The target is the small ubiquitin-related modifier from Lolium, possibly just one domain of it.

Target sequence: MSGVTSGGGGGDGRMNVKVKGQDGEEVFFRVKGSTRLKKLMNAYCDHKSMRANSFVFLFDGHRINGEQTPGELEMEEGDTIAAMLPQTGG

Starting nanobody, numbered sequentially along the chain: QVQLVESGGGLVQPGGSLRLSCAASGFTFSDYTMNWYRQVPGQGLEWVTSIYPRGNEVYADSVKGRFTVSRDNPKSTVSLQMNSLKPEDTGVYYCMALKRGKTPIIHWGQGTQVTVSS

In silico complex, binder last:
């Protein structure tokens, strides 16, 4: 039973998901598969001293939104979300 | 040789339905996230939907409830059922396969035209 932290009741397994900005900085967030991604997105904006919704977040090459969860996107330990500033005029 | 071949496009009236298909070869299909994108006239490339290796589906808000993506791993196909079509859905629909990794592997199809017009 080595490596099991919760005997059958775990439902709260956490994973590290990193957000990589255009500046190359990687910020790690520890989340559950059921965590709504808006929590991660808002925390990232706060970390960058930017207002909420300042970034477009991409996973697997497509835009994701705050109502989605890591479980719905089949995220795994160490997966990367890209954070991009919207293009002016675009 | 890697190939993604889309089919099933065509001309349909508003409110109609189409089913697109994408046949894949040359890679281990079950390892890939399968995606549909569309090029709408006068706009950039727009993400429509993805289906992940274990079968979870995600949709753009503009198509949720109307479109259904599915995959058949033994046949190496992904399909897009498009119901309640609107003129705004007109565009070239592309199948895209993505394998996650340190350097993601991406394959694109050549596209199939969908035209929704009264």

Every structure and outcome here is computed, and none has been confirmed by experiment.

## Mutant 1: positions 53 and 103

We begin with the starting nanobody as our template and make P53->V in CDR2 and T103->A in CDR3. The proline just grazes the target's E74, and the threonine has no lasting contact.

Applied to the template, the pair is predicted to strongly disfavor binding. No reliable pose emerges. Proline may help shape its loop, but we can't separate the substitutions.

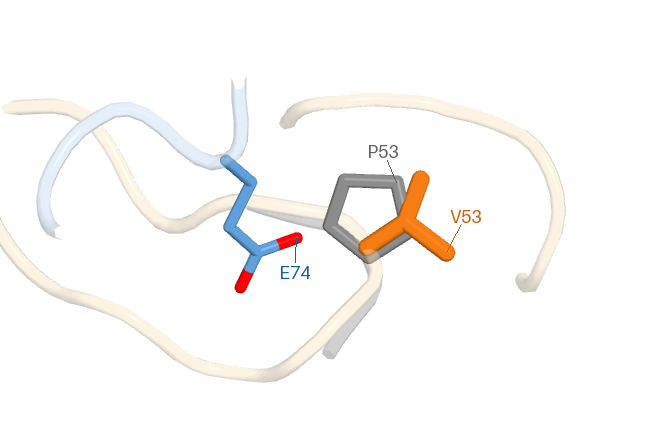
P53->V is laid onto the template's pose near E74, with the old side chain gray, the new one orange and target residues blue. These views use one predicted model apiece and draw its polar contacts as dashes; the description keeps to bonds found in a majority of the models.

## Mutant 2: position 98

Next comes L98->V in CDR3, where the leucine rests against the target's D60.

In the prediction, this mutant performs on par with the template, which we keep. Valine still meets D60, and the binder's T33 and Y52 now lean on it too. A smaller nonpolar side chain seems able to do the same job.

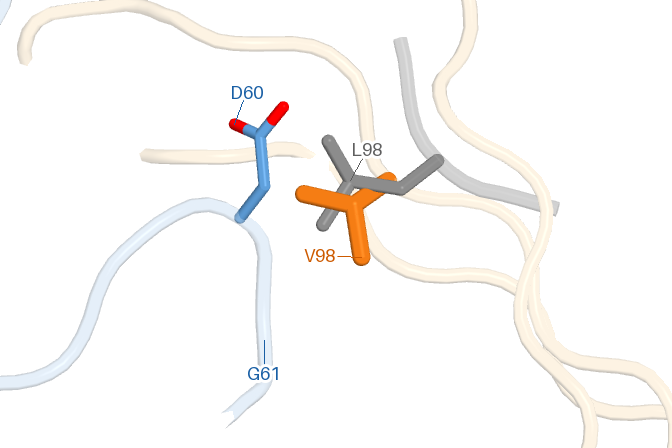
L98->V is shown beside the target's D60 and G61.

## Mutant 3: positions 54 and 55

Now take R54->H and G55->S in CDR2. Both original residues make backbone hydrogen bonds to the target's E74. The arginine also lies against E74 and forms a salt bridge with the target's E76.

If tested, this mutant should come out far behind the template. The model can't place it with confidence. Histidine lacks arginine's reach and dependable charge, and serine permits fewer backbone shapes than glycine, so either could be responsible.

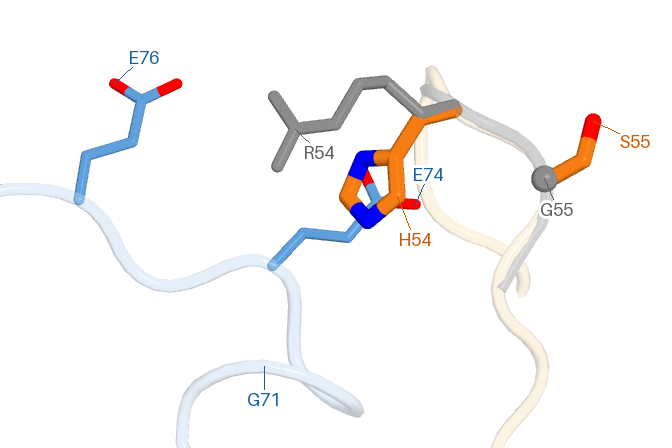
R54->H and G55->S are overlaid on the template's pose near the target's G71, E74 and E76.

## Mutant 4: positions 52 and 56

Staying in CDR2, we make Y52->F and N56->Q. The tyrosine hydrogen-bonds to the target's H62 and covers L73 and E74. The asparagine hydrogen-bonds to the backbone of the target's G71 and E72, touches E72 and E74, and makes a backbone hydrogen bond to E74.

Together they are expected to weigh heavily against binding, and no convincing complex forms. One removes a hydroxyl and the other pushes an amide farther out; this mutant can't tell us which matters.

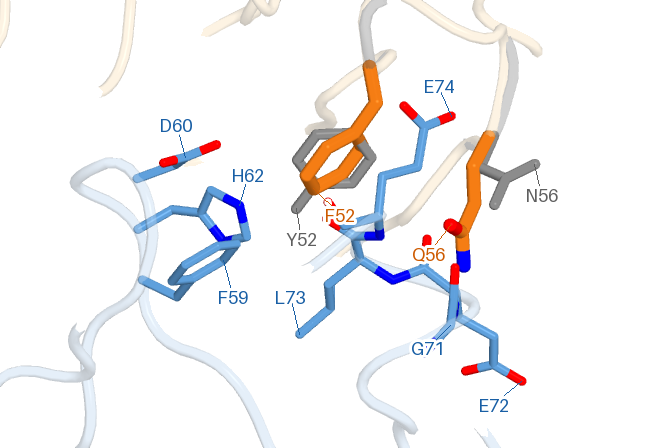
Y52->F and N56->Q are overlaid on the template's pose near the target's H62 and G71 through E74.

## Mutant 5: positions 56 and 98

Here we pair N56->D with L98->P. The asparagine holds the target's G71, E72 and E74, while the leucine sits on its D60.

The mutant is computed to perform much worse than the template, with no dependable pose. Aspartate would bring negative charge beside glutamates and give up a hydrogen-bond donor, and proline could distort CDR3. Either explanation is plausible.

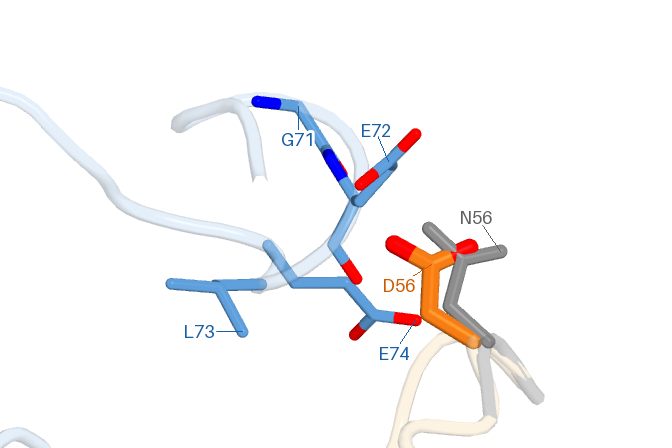
N56->D is overlaid on the template's pose beside the target's G71, E72, L73 and E74.

## Mutant 6: positions 31 and 98

We now combine D31->A in CDR1 with L98->V. The aspartate makes no consistent contact, and the leucine touches the target's D60.

This one should come out ahead, and it becomes our template. Alanine stays clear of the target, while the binder's V98, T33 and Y52 gather on D60, as in mutant 2. Since valine alone was neutral, D31->A probably makes the difference, alone or in combination. The contacts don't explain it, though shedding negative charge may suit this acidic surface.

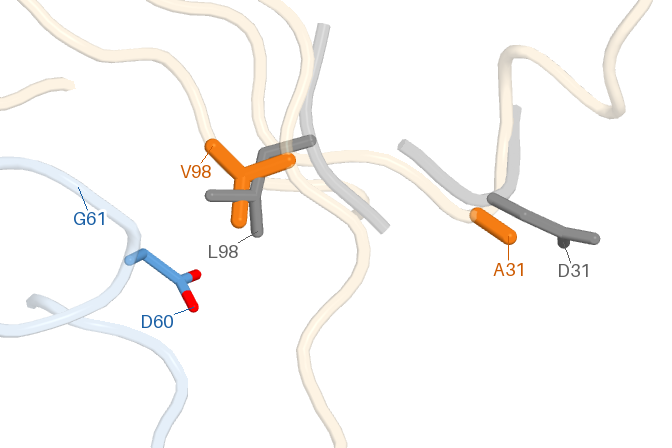
L98->V and D31->A are shown with the target's D60 and G61.

## Mutant 7: positions 52 and 55

The next pair is Y52->F and G55->W. The tyrosine lies across the target's D60, L73 and E74 and hydrogen-bonds to H62. The glycine's backbone bonds to the target's E74.

Applied to the template, they sharply disfavor predicted binding. The pose becomes uncertain. A bulky tryptophan might not fit where glycine approaches so closely, but the tyrosine has changed too.

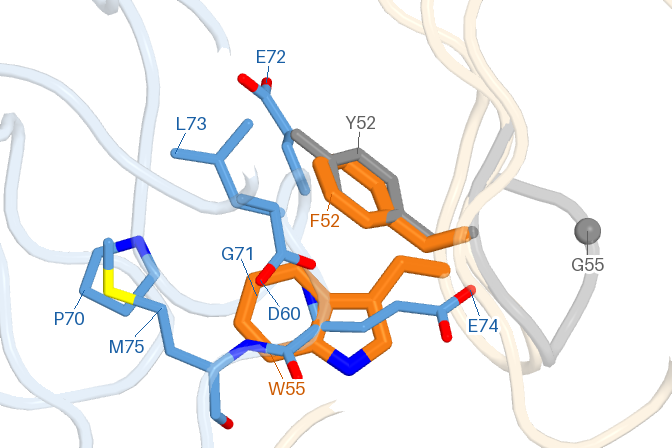
Y52->F and G55->W are overlaid on the template's pose near the target's D60 and P70 through M75.

## Mutant 8: position 52

Now consider Y52->F alone. The tyrosine's ring meets the target's D60, L73 and E74, and it hydrogen-bonds to H62.

The mutant is predicted to perform better than the template and replaces it. Phenylalanine loses the hydrogen bond but lies against all of those residues, H62 included. The site apparently values the ring more than the hydroxyl, which may be costly to bury. That points to G55->W as the trouble in mutant 7 and, less directly, N56->Q in mutant 4.

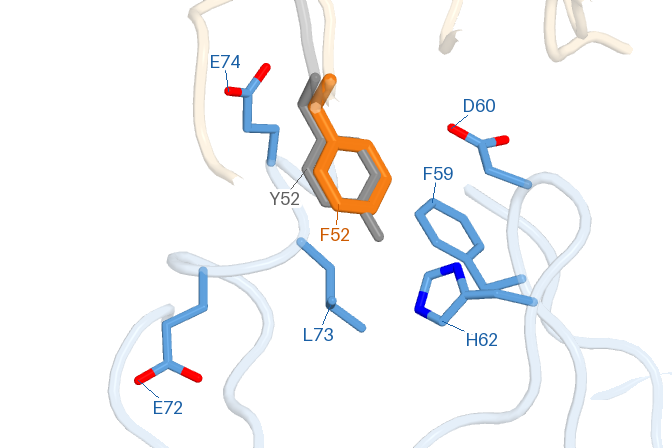
Y52->F is shown among the target's F59, D60, H62, E72, L73 and E74.

## Mutant 9: position 53

We try P53->V by itself, replacing the proline that brushes the target's E74.

In a test, we would expect it to fall behind the template. Valine makes a backbone hydrogen bond to E74, but the binder's F52 loses touch with the target's H62. Proline's rigidity may help position the neighboring ring.

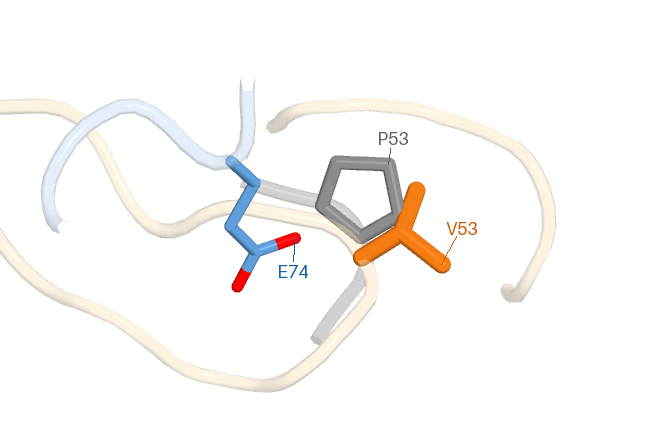
P53->V is shown next to the target's E74.

## Mutant 10: position 58

Farther along CDR2 we make V58->I. The valine only just reaches the target's H62, Q68 and L73.

The substitution is predicted to favor binding, so we carry it forward. Isoleucine settles against H62 and L73. Its extra carbon probably fills space that valine left open.

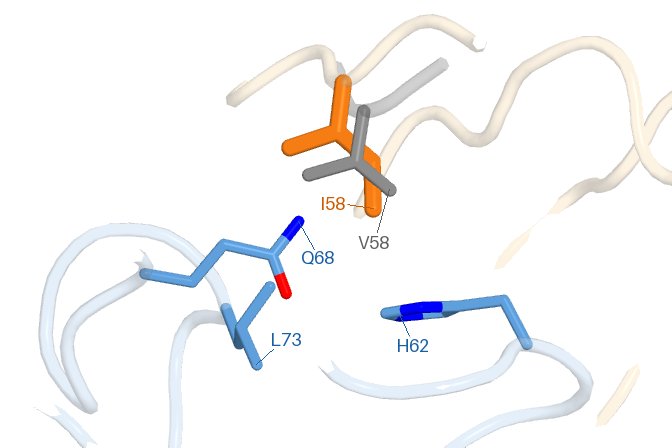
V58->I is shown with the target's H62, Q68 and L73.

## Mutant 11: position 98

Back in CDR3, we make V98->T where the valine presses on the target's D60.

As modelled, this mutant performs far worse than the template, and it finds no trustworthy pose. Threonine is nearly the same shape but trades a methyl for a hydroxyl. The position seems to need a nonpolar surface, even beside a charged residue.

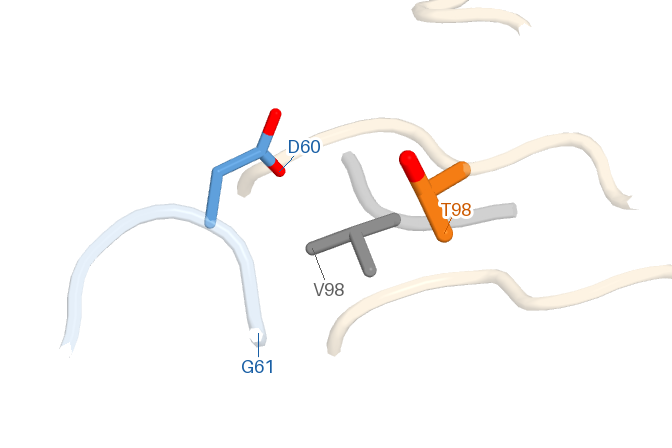
V98->T is shown beside the target's D60 and G61.

## Mutant 12: positions 52 and 104

Now F52->Y goes with P104->R in CDR3. The phenylalanine touches the target's D60, H62, L73 and E74; the proline has no regular partner.

If tested, the pair should trail the template by a wide margin. Tyrosine keeps those contacts, adds the target's F59 and regains the H62 hydrogen bond, while arginine finds no steady contact. So the contacts don't explain the drop. Mutant 8 casts suspicion on the hydroxyl, but arginine could contribute.

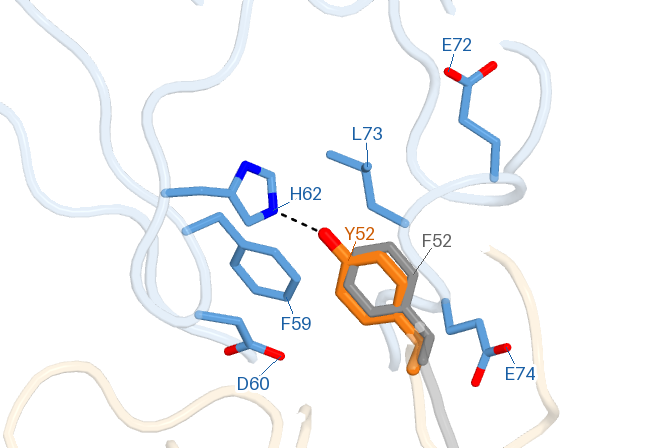
F52->Y is shown among the target's F59, D60, H62, E72, L73 and E74.

## Mutant 13: positions 33 and 50

Next are T33->H in CDR1 and S50->H in CDR2. The threonine sits against the target's D60 and hydrogen-bonds to it, and the serine skims the target's H62.

On this template, they are computed to strongly disfavor binding. No clear docking position remains. Either ring could crowd a space that held a small side chain.

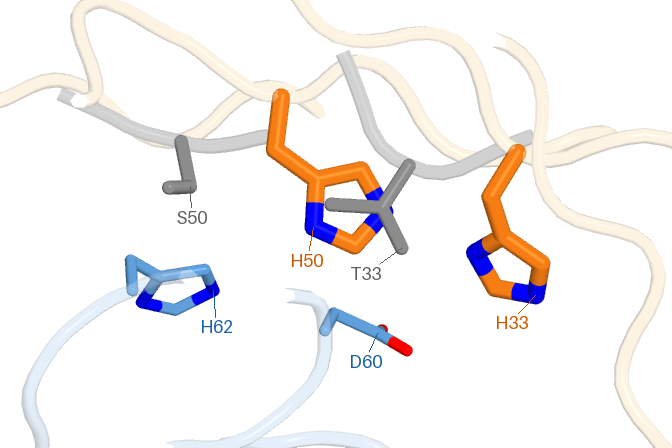
T33->H and S50->H are shown with the target's D60 and H62.

## Mutant 14: positions 50 and 104

We turn to S50->G with P104->R. The serine makes only glancing contact with the target's H62, and the proline has no stable contact.

The prediction has this mutant outperforming the template, so we adopt both substitutions. Neither new residue holds the target, but others shift. The binder's F52 gains the target's F59. The binder's R100 gives up F59, its D60 salt bridge and its bond to the E74 backbone, and instead lies against the target's E76 and forms a salt bridge there. Extra room or extra positive charge may help; we can't assign the credit.

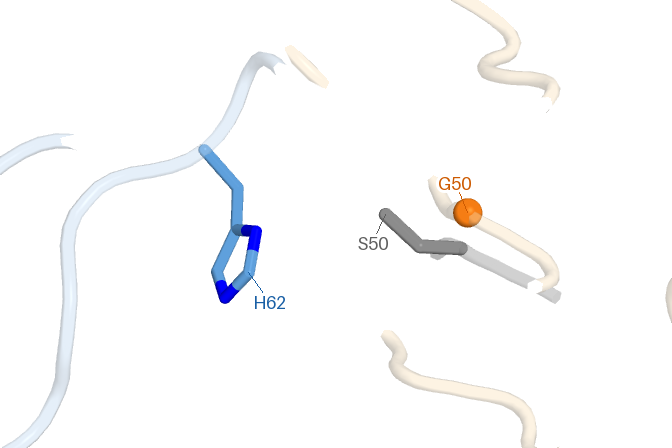
S50->G is shown near the target's H62.

## Mutant 15: position 52

Consider F52->L, at the ring that now spans the target's F59, D60, L73 and E74.

This mutant should finish well behind the template. Leucine keeps L73 and E74 but loses F59 and D60. Being nonpolar is apparently not enough, and a broad, flat ring seems necessary to bridge both stretches of the target.

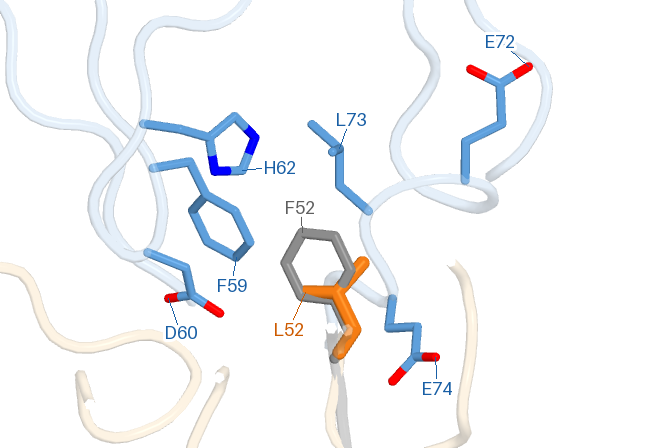
F52->L is shown among the target's F59, D60, H62, E72, L73 and E74.

## Mutant 16: position 98

Here the substitution is V98->G, at the valine resting on the target's D60.

It is expected to disfavor binding severely, and the model settles on no credible pose. Removing the side chain probably leaves a gap and loosens CDR3.

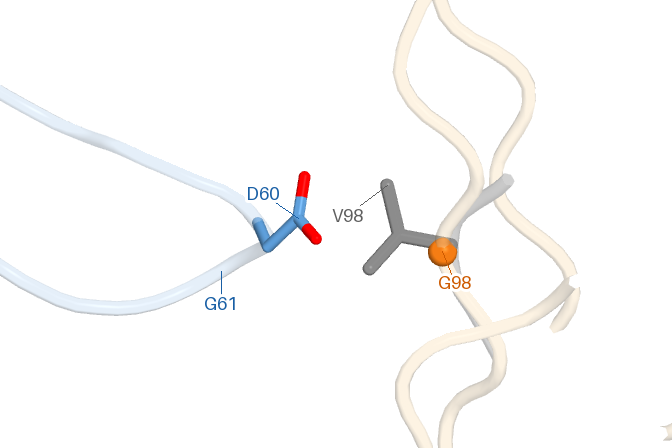
V98->G is overlaid on the template's pose near the target's D60 and G61.

## Mutant 17: position 98

With V98->L, the valine against the target's D60 returns to the starting residue.

The mutant's predicted performance is far below the template's. Leucine still touches D60. The binder's R54 gains a salt bridge to the target's E74, and its R100 recovers F59 and the D60 salt bridge. But the binder's T33 no longer rests on D60, its N35 loses a hydrogen bond to that residue's backbone, and its F52 leaves F59. Leucine and valine were level in mutant 2, so the intervening substitutions may have produced a fit with less room.

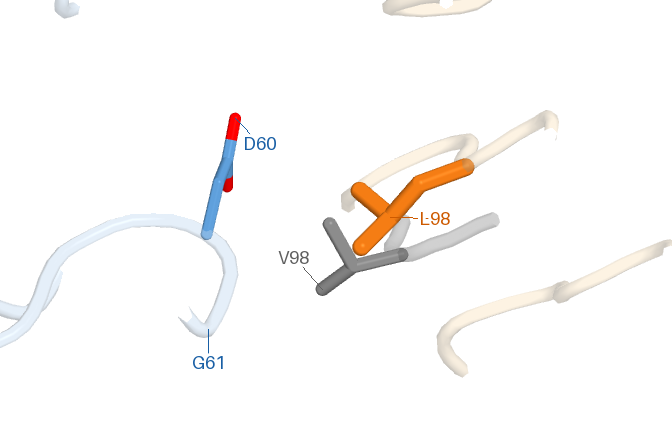
V98->L is shown beside the target's D60 and G61.

## Mutant 18: positions 33 and 100

Now we make T33->I and R100->Q. The threonine touches and hydrogen-bonds to the target's D60. The arginine, in CDR3, lies along the target's E76 and forms salt bridges with E76 and D79.

If tested, this mutant should land far behind the template. It has no reliable pose. Isoleucine can't supply the side-chain hydrogen bond and glutamine can't form salt bridges, so either loss could account for it.

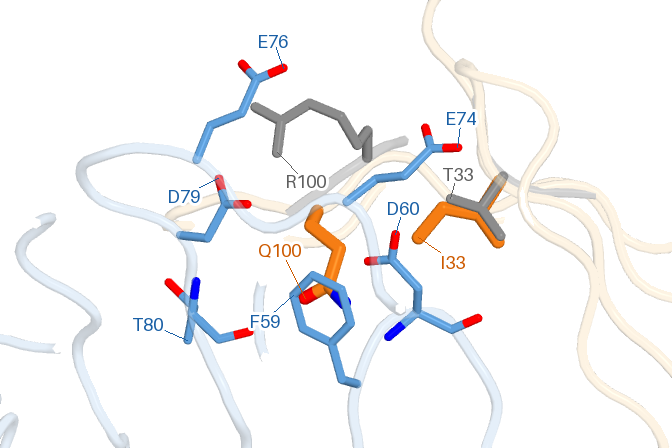
T33->I and R100->Q are overlaid on the template's pose near the target's D60, E76 and D79.

## What the target wants

The best design overall is mutant 14, carrying D31->A, S50->G, Y52->F, V58->I, L98->V and P104->R. It has a confidently modelled interface and is predicted to bind far better than the starting nanobody.

Final sequence: QVQLVESGGGLVQPGGSLRLSCAASGFTFSAYTMNWYRQVPGQGLEWVTGIFPRGNEIYADSVKGRFTVSRDNPKSTVSLQMNSLKPEDTGVYYCMAVKRGKTRIIHWGQGTQVTVSS

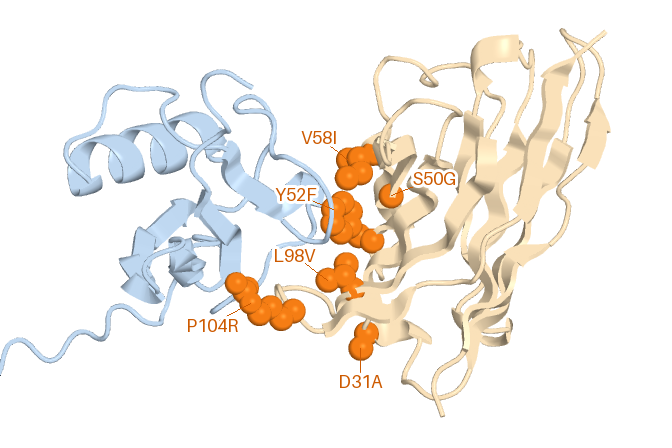
The final complex shows the target in pale blue and the binder in pale orange, with side chains that differ from the start as orange spheres.

The predictions favor a close fit around the target's loop from D60 to H62. On the binder, that means a compact nonpolar valine at 98, a small hydrogen-bonding threonine at 33, and isoleucine at 58 joining framework W47 against H62. The binder's N35 and Y37 bond to that loop's backbone, and its G101 and T103 reach the target's T80. Position 52 does best with phenylalanine, bridging the target's F59 and D60 to its L73 and E74.

They also favor keeping the binder's P53, G55 and N56 in the turn that follows the target from G71 to E74, with R54 and R100 facing the acidic E76 and, for R100, D79. A31, G50 and R104 come with predicted gains despite making no steady contact. Apart from P53, the evidence for these positions comes from paired substitutions, so hold it more loosely.

The predictions argue against a hydroxyl or a smaller side chain at 52, against threonine, glycine or, in the final setting, leucine at 98, and against bulk at 55. More tentatively, avoid enlarging 33 or 50, altering N56, or removing the arginines that meet the target's acidic patch.